# A helical minibinder against the UPF0146 protein DRO57_05165

The target, from unclassified Candidatus Bathyarchaeota, has this sequence, possibly one domain of the protein: MTTTREADLPMPLLDADDLADFIASRYRYASKIVEVGVGFQFDTALALKRKRPELRLVVVDKNPESVEEARRLGLEAYVDDVWNPDMNIYRGSSLIYSVRPPPELLEPIHRIAKAVGCSLLIRPLSGEYLSLPDETKWLRITHGRARLLLYPQR

The starting binder has 69 residues: DKDFILKLLEILQDFIYAMKVIFKRAAEGMSVDTFEEKVRNRGDSLKDNIDKAIRKYKKKKKKDDDDDD

Predicted structure:
Amino acid sequence: MTTTREADLPMPLLDADDLADFIASRYRYASKIVEVGVGFQFDTALALKRKRPELRLVVVDKNPESVEEARRLGLEAYVDDVWNPDMNIYRGSSLIYSVRPPPELLEPIHRIAKAVGCSLLIRPLSGEYLSLPDETKWLRITHGRARLLLYPQR
Amino acid sequence: DKDFILKLLEILQDFIYAMKVIFKRAAEGMSVDTFEEKVRNRGDSLKDNIDKAIRKYKKKKKKDDDDDD
Repeated sequence: MTTTREADLPMPLLDADDLADFIASRYRYASKIVEVGVGFQFDTALALKRKRPELRLVVVDKNPESVEEARRLGLEAYVDDVWNPDMNIYRGSSLIYSVRPPPELLEPIHRIAKAVGCSLLIRPLSGEYLSLPDETKWLRITHGRARLLLYPQR
Repeated sequence: DKDFILKLLEILQDFIYAMKVIFKRAAEGMSVDTFEEKVRNRGDSLKDNIDKAIRKYKKKKKKDDDDDD
């Protein structure tokens, strides 16, 4: 039944293109990037794949339905729980990013990024204050409409 | 003012997403006190975000009017 899938494709995320532009520019030499917690919002990943067709972009969610939909749209996707991660999914990436992650997932995602040795980029909910691990190391970035938090490698 | 309207839509888009997450977790098990706190916090954030966007828009309009001199 296809009607449920239409309800899972909401109106376009308004800052997705600006976020994809920032990633494509700042990480233009990256061979692999991972999005964690893609859910049913694929605008950023699809925009990034269009801007960097040669990039290996991987998307991850613990919900198998989200992964199935991502694959239907042509994205490389895996089911994974960041509290018990398959590190092979993340190894070799230059960047992990997450769009509007639930605040409690920030700690395990940050742990994955540190273990891999890559940067972590968060697009938080508008106006949300996040309790950031290693607070002083995070950079606040504005790129177009996108307001982002970056934990740089090292 | 297309940029102003788009900013309001972005704020609303994030608010709706945040409420969906709260309702999903409430259906999975959440105390009444936690639910009330999370809903109140999202409402306060929505109001604050809209107020900030309106103040920024009013500043831009006043600056544009002064530049006509």

The site is mostly loops. It includes the target's Met11 to Asp15 and Pro124 to Glu128, along with Glu104 and the arginines at 100, 123, 145 and 147. The binder lays helix 1 across this surface, with helix 2 beside the target's Ser126. Every structure and binding effect described here is a computational prediction, not a measurement.

Substitutions are always in the binder, and each mutant is made from and compared with the incumbent, the best design so far.

## Helix 1 and its flanks

Is the mutant with Lys7→Gln, Glu10→Lys, Tyr17→Phe and Arg42→Lys predicted to weaken or strengthen association with the target?

Result: It is predicted to weaken it greatly. In the incumbent, Glu10 forms a salt bridge with target Arg123 and Tyr17 rests on target Arg100, while Lys7 and Arg42 only graze the surface. The mutant cannot be placed reliably, so its contacts are unknown. A lysine at 10 may be repelled by Arg123, but the four substitutions cannot be separated.

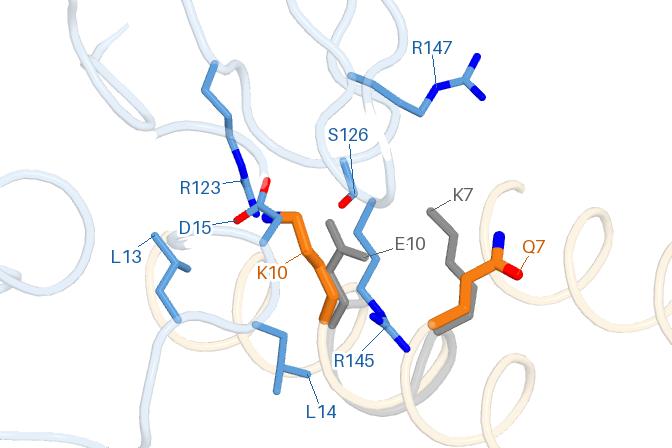
Glu10→Lys and Lys7→Gln overlaid on the incumbent's pose near target Asp15, Arg123 and Arg147, with old side chains gray, new ones orange and target residues blue. Only one of the repeated predictions is pictured each time, with dashes for its possible hydrogen bonds; some don't hold up in repeat predictions, and the text doesn't count them.

Is the mutant with Ile5→Leu, Ala27→Ser, Val32→Leu and Arg42→Phe expected to be a stronger binder than the incumbent?

Result: No, it is modelled as weaker. Of the original residues, only Arg42 reaches the target, brushing its Leu125 and Glu128. No dependable pose emerges, and such sparse contacts do not explain the loss.

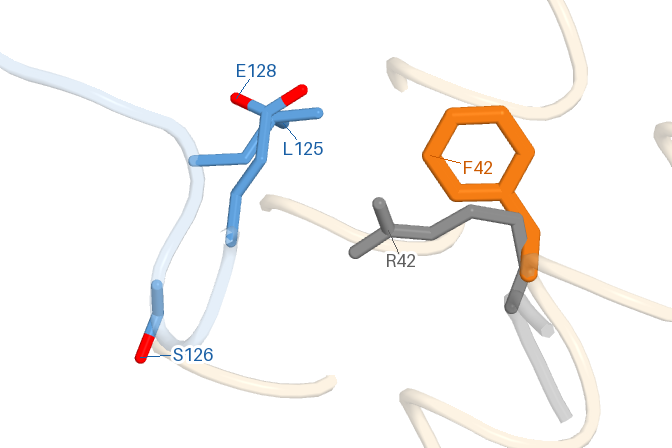
Arg42→Phe beside target Leu125, Ser126 and Glu128.

Would the Leu9→Lys mutant bind better or worse in the model?

Result: Worse than the incumbent, by prediction. Leu9 lies at the edge of the interface, lightly touching target Met11 and Leu14, and the lysine mutant has no settled pose. A charge may sit poorly beside these nonpolar residues, or leucine may help support the binder's own fold.

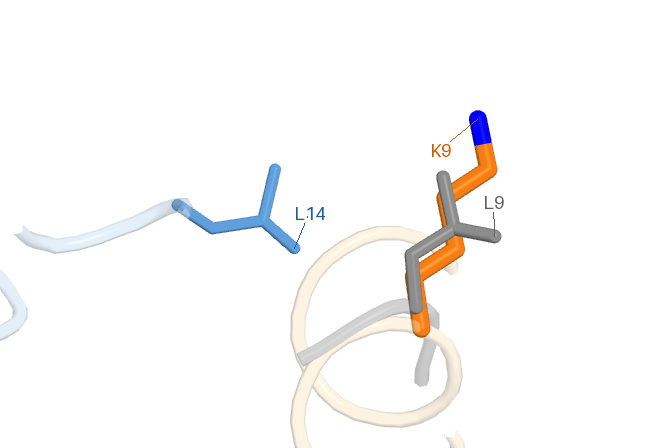
Leu9→Lys next to target Leu14.

## Facing the Met11 loop and Arg100

Is predicted binding preserved, improved or reduced following Tyr17→Gln?

Result: Predicted binding is sharply reduced. Tyr17 packs against target Arg100, and without it the binder's position becomes uncertain. An aromatic ring offers arginine a broad, flat surface, which a flexible glutamine probably cannot replace.

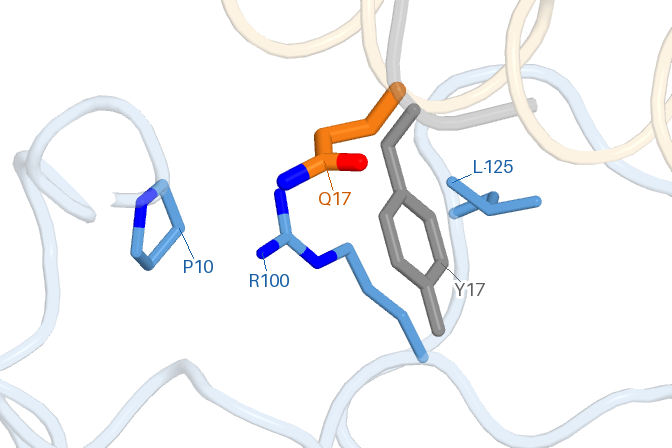
Tyr17→Gln with target Pro10, Arg100 and Leu125.

Does Gln13→His weaken or strengthen the computed association?

Result: It weakens it greatly in the model. Gln13 hydrogen-bonds to the backbone of target Met11, Pro12 and Leu14 and packs against Leu13. The mutant yields no trustworthy pose. Histidine can also form hydrogen bonds, but its ring probably lacks the reach and geometry of the glutamine amide.

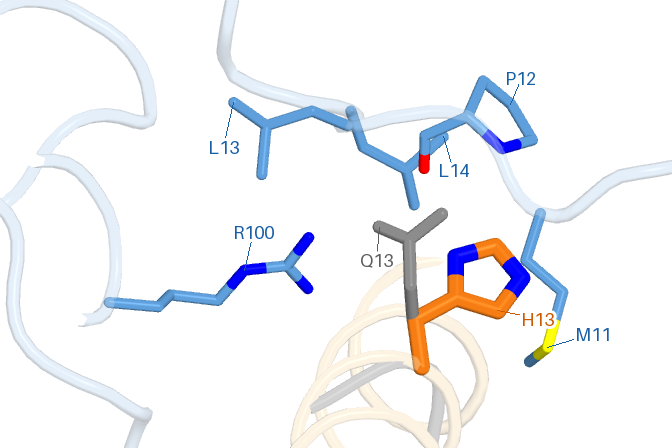
Gln13→His beside target Met11 to Leu14 and Arg100.

Is the mutant with Leu9→Ile, Gln13→Lys and Tyr17→Glu a stronger predicted binder than the incumbent?

Result: No, it is predicted to be far weaker. Both the backbone-binding amide at 13 and the ring at 17 are gone, and Leu9's light contact may be disturbed too. Glutamate could in principle pair with target Arg100, but no reliable pose shows this, and the loss cannot be assigned to one substitution.

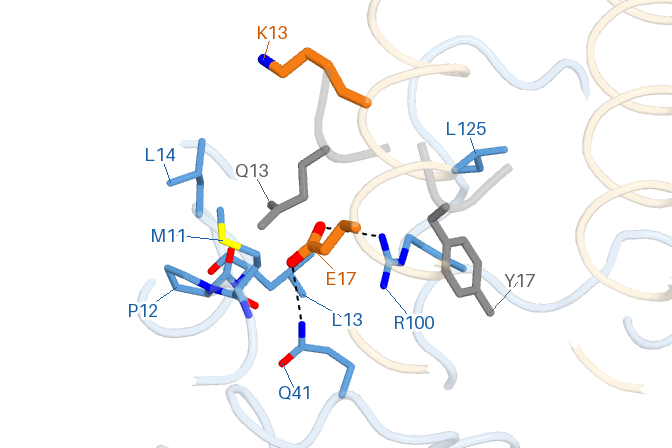
Gln13→Lys and Tyr17→Glu near target Met11 to Leu14, Gln41 and Arg100.

Would the Gln13→Phe mutant be expected to bind better or worse?

Result: Worse than the incumbent in the prediction, though less severely than with histidine. Again the pose is unresolved. Phenylalanine might pack against the target's leucines, but its side chain cannot hydrogen-bond to their backbone. Together, these mutants suggest that position 13 needs a precisely placed amide.

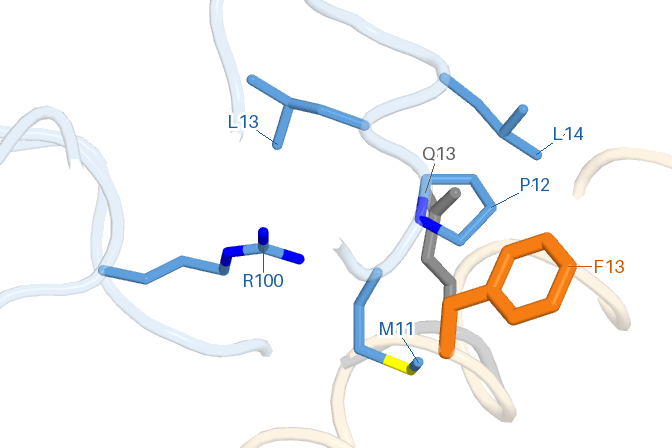
Gln13→Phe beside target Met11 to Leu14 and Arg100.

Is modelled binding preserved, improved or reduced following Leu9→Ser, Arg25→Lys and Arg42→Trp?

Result: Modelled binding is heavily reduced. Arg25 forms a salt bridge with target Glu104, whereas Leu9 and Arg42 are peripheral. Lysine keeps the charge at 25 but shortens the reach, serine removes nonpolar surface and tryptophan adds bulk. With no credible pose, any of these could be responsible.

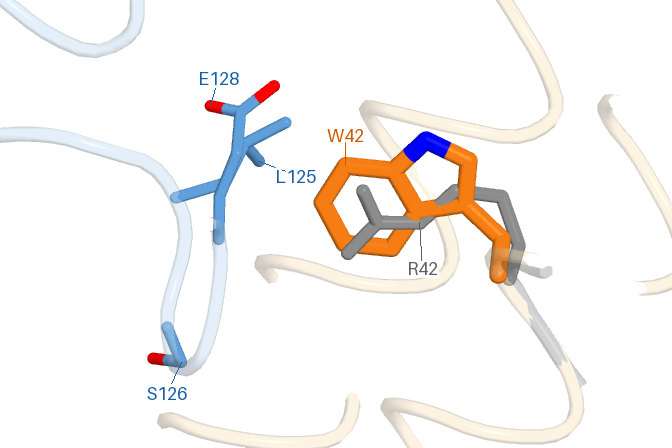
Arg42→Trp overlaid on the incumbent's pose, near target Leu125, Ser126 and Glu128.

Does the combination of Leu9→Met, Tyr17→Gln and Arg25→His weaken or strengthen the predicted association?

Result: It weakens it, as computed. The ring on target Arg100 is removed, and a mostly neutral histidine is a poor partner for target Glu104. The pose remains uncertain, and the contacts do not explain why the loss is milder than with Tyr17→Gln alone. The starting design is still the incumbent.

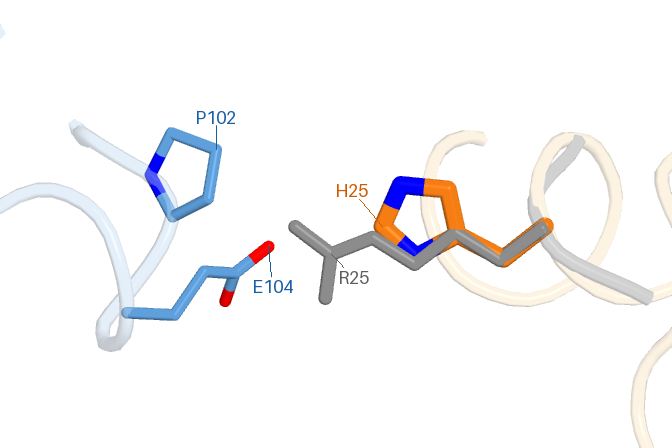
Arg25→His overlaid on the incumbent's pose, near target Pro102 and Glu104.

## The Leu14 patch and the Ser126 loop

Is the Glu10→Ile mutant predicted to be a stronger binder than the incumbent?

Result: Yes, it is predicted to be far stronger, and it becomes the incumbent. Glu10 packs on target Leu14 and pairs with Arg123, but also sits close to the like charge of target Asp15. Ile10 gives up the salt bridge, escapes the repulsion and packs on both Leu14 and Arg145. The likely lesson is that this spot suits a nonpolar side chain, despite the charges around it. Arginine's long hydrocarbon stem can itself serve as a packing surface.

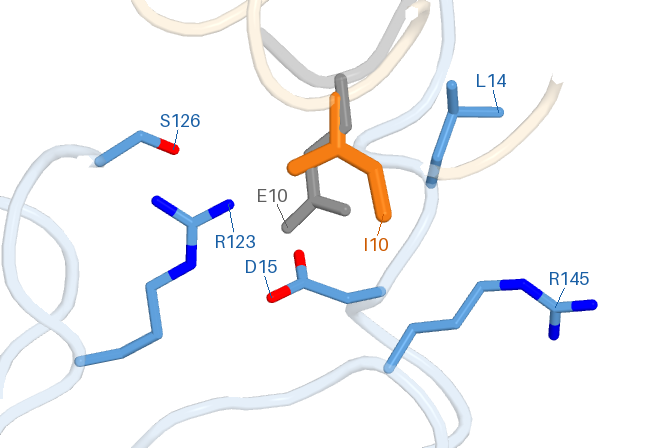
Glu10→Ile among target Leu14, Asp15, Arg123 and Arg145.

Would the mutant with Leu6→Met, Ser45→Ile and Asn49→Thr bind better or worse in the model?

Result: Better, by prediction, and all three substitutions are carried forward. Leu6 packs only on target Arg145, while Met6 also reaches Leu14. On helix 2, Ile45 meets target Gly127, where serine has no lasting contact. Thr49 trades asparagine's hydrogen bond to the target Ser126 backbone for packing on Ser126 and Gly127, and the binder's Ile11 now touches Ser126 too. Broader packing plausibly explains the gain, though no one substitution can take the credit.

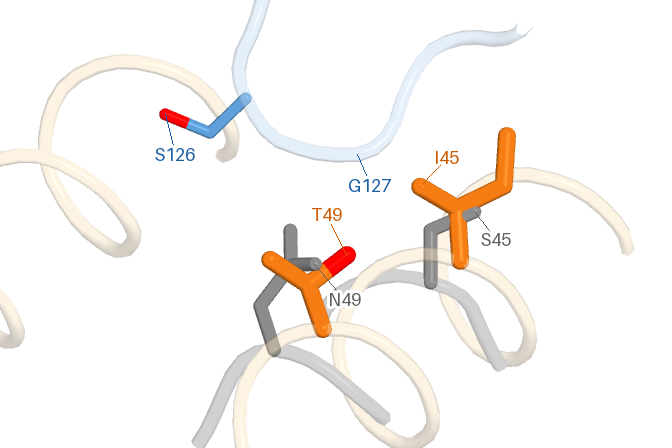
Asn49→Thr and Ser45→Ile against target Ser126 and Gly127.

Is computed binding preserved, improved or reduced following Lys7→Gln, Gln13→Ile and Asp14→Trp?

Result: Computed binding is greatly reduced. Asp14 forms salt bridges with target Arg100 and Arg123, hydrogen-bonds to the side chain and backbone of Ser126, and packs on Leu125 and Ser126. Tryptophan cannot reproduce that network, nor can isoleucine supply Gln13's hydrogen bonds. The mutant has no reliable pose. These losses probably outweigh any relief from removing Lys7's charge near target Arg147.

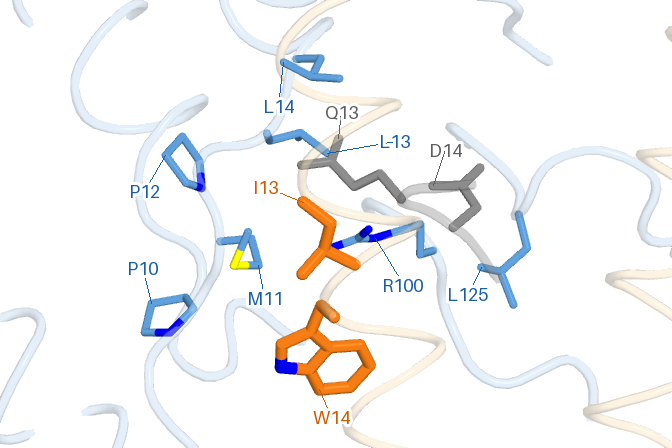
Asp14→Trp and Gln13→Ile overlaid on the incumbent's pose, near target Pro10 to Leu14, Arg100 and Leu125.

## The charged rim and the binder's tail

Does the combination of Asp3→Glu, Lys7→Glu, Glu36→Arg and Asp51→Ala weaken or strengthen the modelled association?

Result: It strengthens it in the prediction, and this mutant becomes the incumbent. At position 7, a like charge beside target Arg147 turns into a salt bridge. Meanwhile, Glu3 only grazes target Arg145, with which Asp3 forms a salt bridge, and Ile11 loses its contact with target Ser126. Positions 36 and 51 have no steady target contact before or after. The charge reversal at 7 is the most plausible source of the gain, but it is not tested alone.

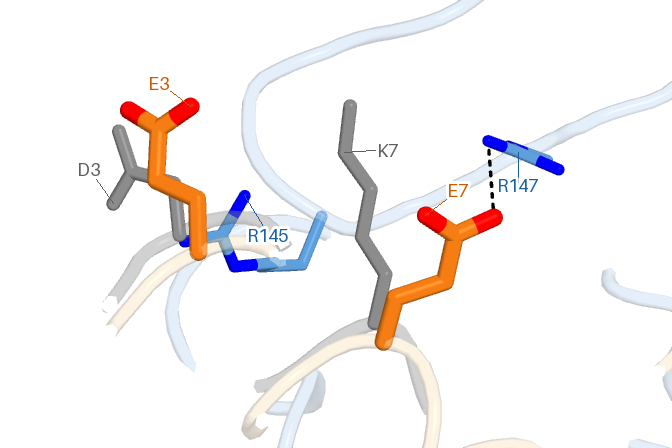
Lys7→Glu and Asp3→Glu near target Arg145 and Arg147.

Is the mutant with Glu7→Pro, Arg25→Glu and Ile45→Lys expected to be a stronger binder than the incumbent?

Result: No, it is predicted to be weaker. The salt bridges to target Arg147 and Glu104 both disappear, and proline may also distort helix 1. Lys45 pairs with target Glu128 in place of packing on Gly127, while the binder's Ala18 and Thr49 lose their packing on target Leu125 and Ser126, respectively. The new ion pair apparently cannot repay these losses.

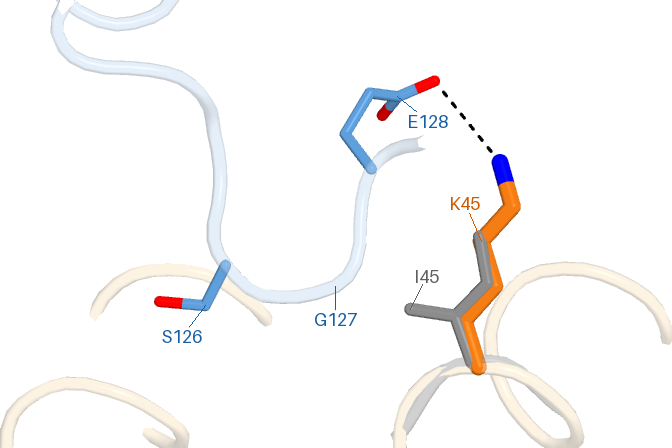
Ile45→Lys beside target Ser126, Gly127 and Glu128.

Would the Asp67→Pro mutant be predicted to bind better or worse?

Result: Neither; predicted binding is about the same, and the incumbent stays. Position 67 lies in the binder's acidic tail, where neither residue holds a contact with the target. Proline is probably tolerated because it interrupts no helix here.

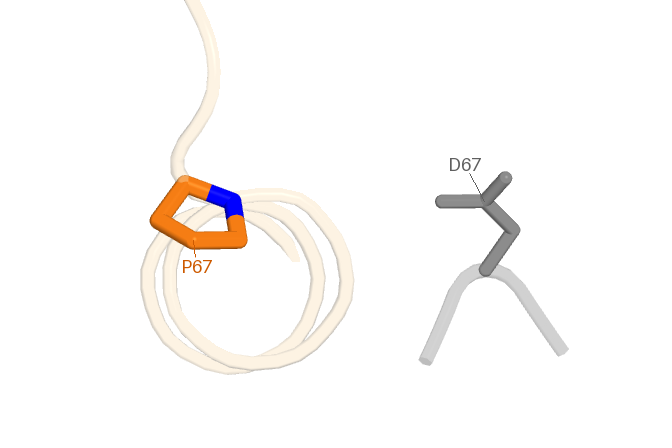
Asp67→Pro, with the old binder overlaid on the new pose and no target residue close enough to draw.

Is predicted binding preserved, improved or reduced following Asn41→Arg?

Result: Predicted binding is preserved, and the substitution is not carried forward. Asn41 has no steady target contact, whereas Arg41 forms a salt bridge with target Glu128. An exposed ion pair competes with water and may add little, especially as the binder's Arg42 already pairs with Glu128 in the incumbent.

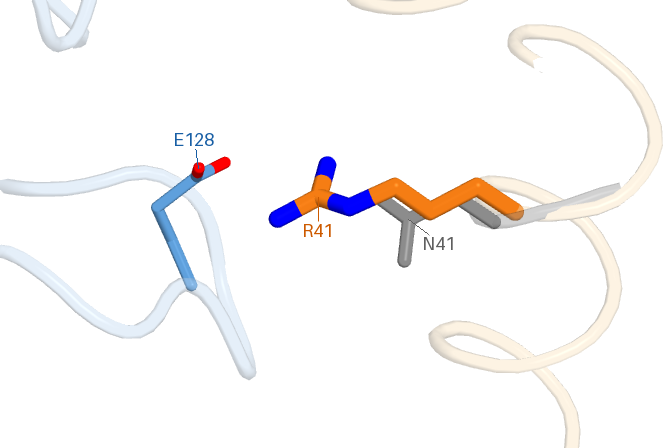
Asn41→Arg beside target Glu128.

## What the target wants from a binder

The best design overall is the last incumbent: DKEFIMELLIILQDFIYAMKVIFKRAAEGMSVDTFREKVRNRGDILKDTIAKAIRKYKKKKKKDDDDDD

It carries Asp3→Glu, Leu6→Met, Lys7→Glu, Glu10→Ile, Glu36→Arg, Ser45→Ile, Asn49→Thr and Asp51→Ala. It is predicted to bind far better than the starting design, with a confidently modelled interface.

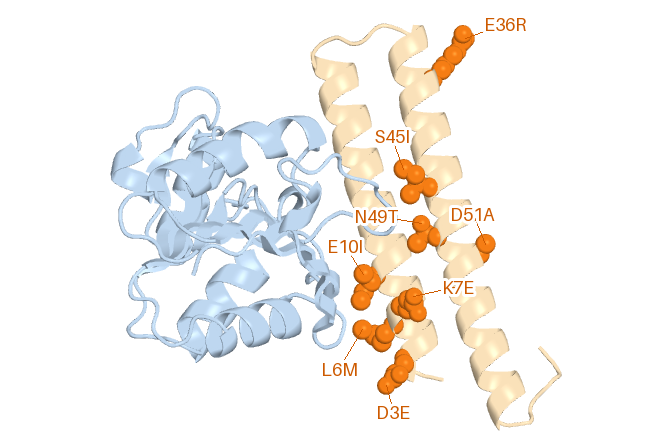
The final complex, with the target pale blue, the binder pale orange and side chains that differ from the start as orange spheres.

The predictions favor a polar core on helix 1, with glutamine at 13 for the target's loop backbone, aspartate at 14 for its Arg100, Arg123 and Ser126, and tyrosine at 17 against Arg100. Single substitutions support the choices at 13 and 17, while the case for Asp14 rests on its contacts and a combined mutant.

Around that core, they favor nonpolar packing. Isoleucine at 10, on target Leu14 and Arg145, is the clearest gain. Met6 shares that patch, Ala18 rests on target Leu125, and Ile45 and Thr49 cover target Ser126 and Gly127. At the rim, the favored design matches charges: Glu7 with target Arg147, Arg25 with Glu104 and Arg42 with Glu128.

The predictions discourage rings at 13, glutamine at 17, lysine at 9 and an acid at 10 beside target Asp15. Less directly, they discourage a positive charge at 7, although the binder's Lys56 still lies near the same target Arg147. Nor do they reward every salt bridge: adding one at the edge changes little, while trading one for packing at position 10 brings a large predicted gain.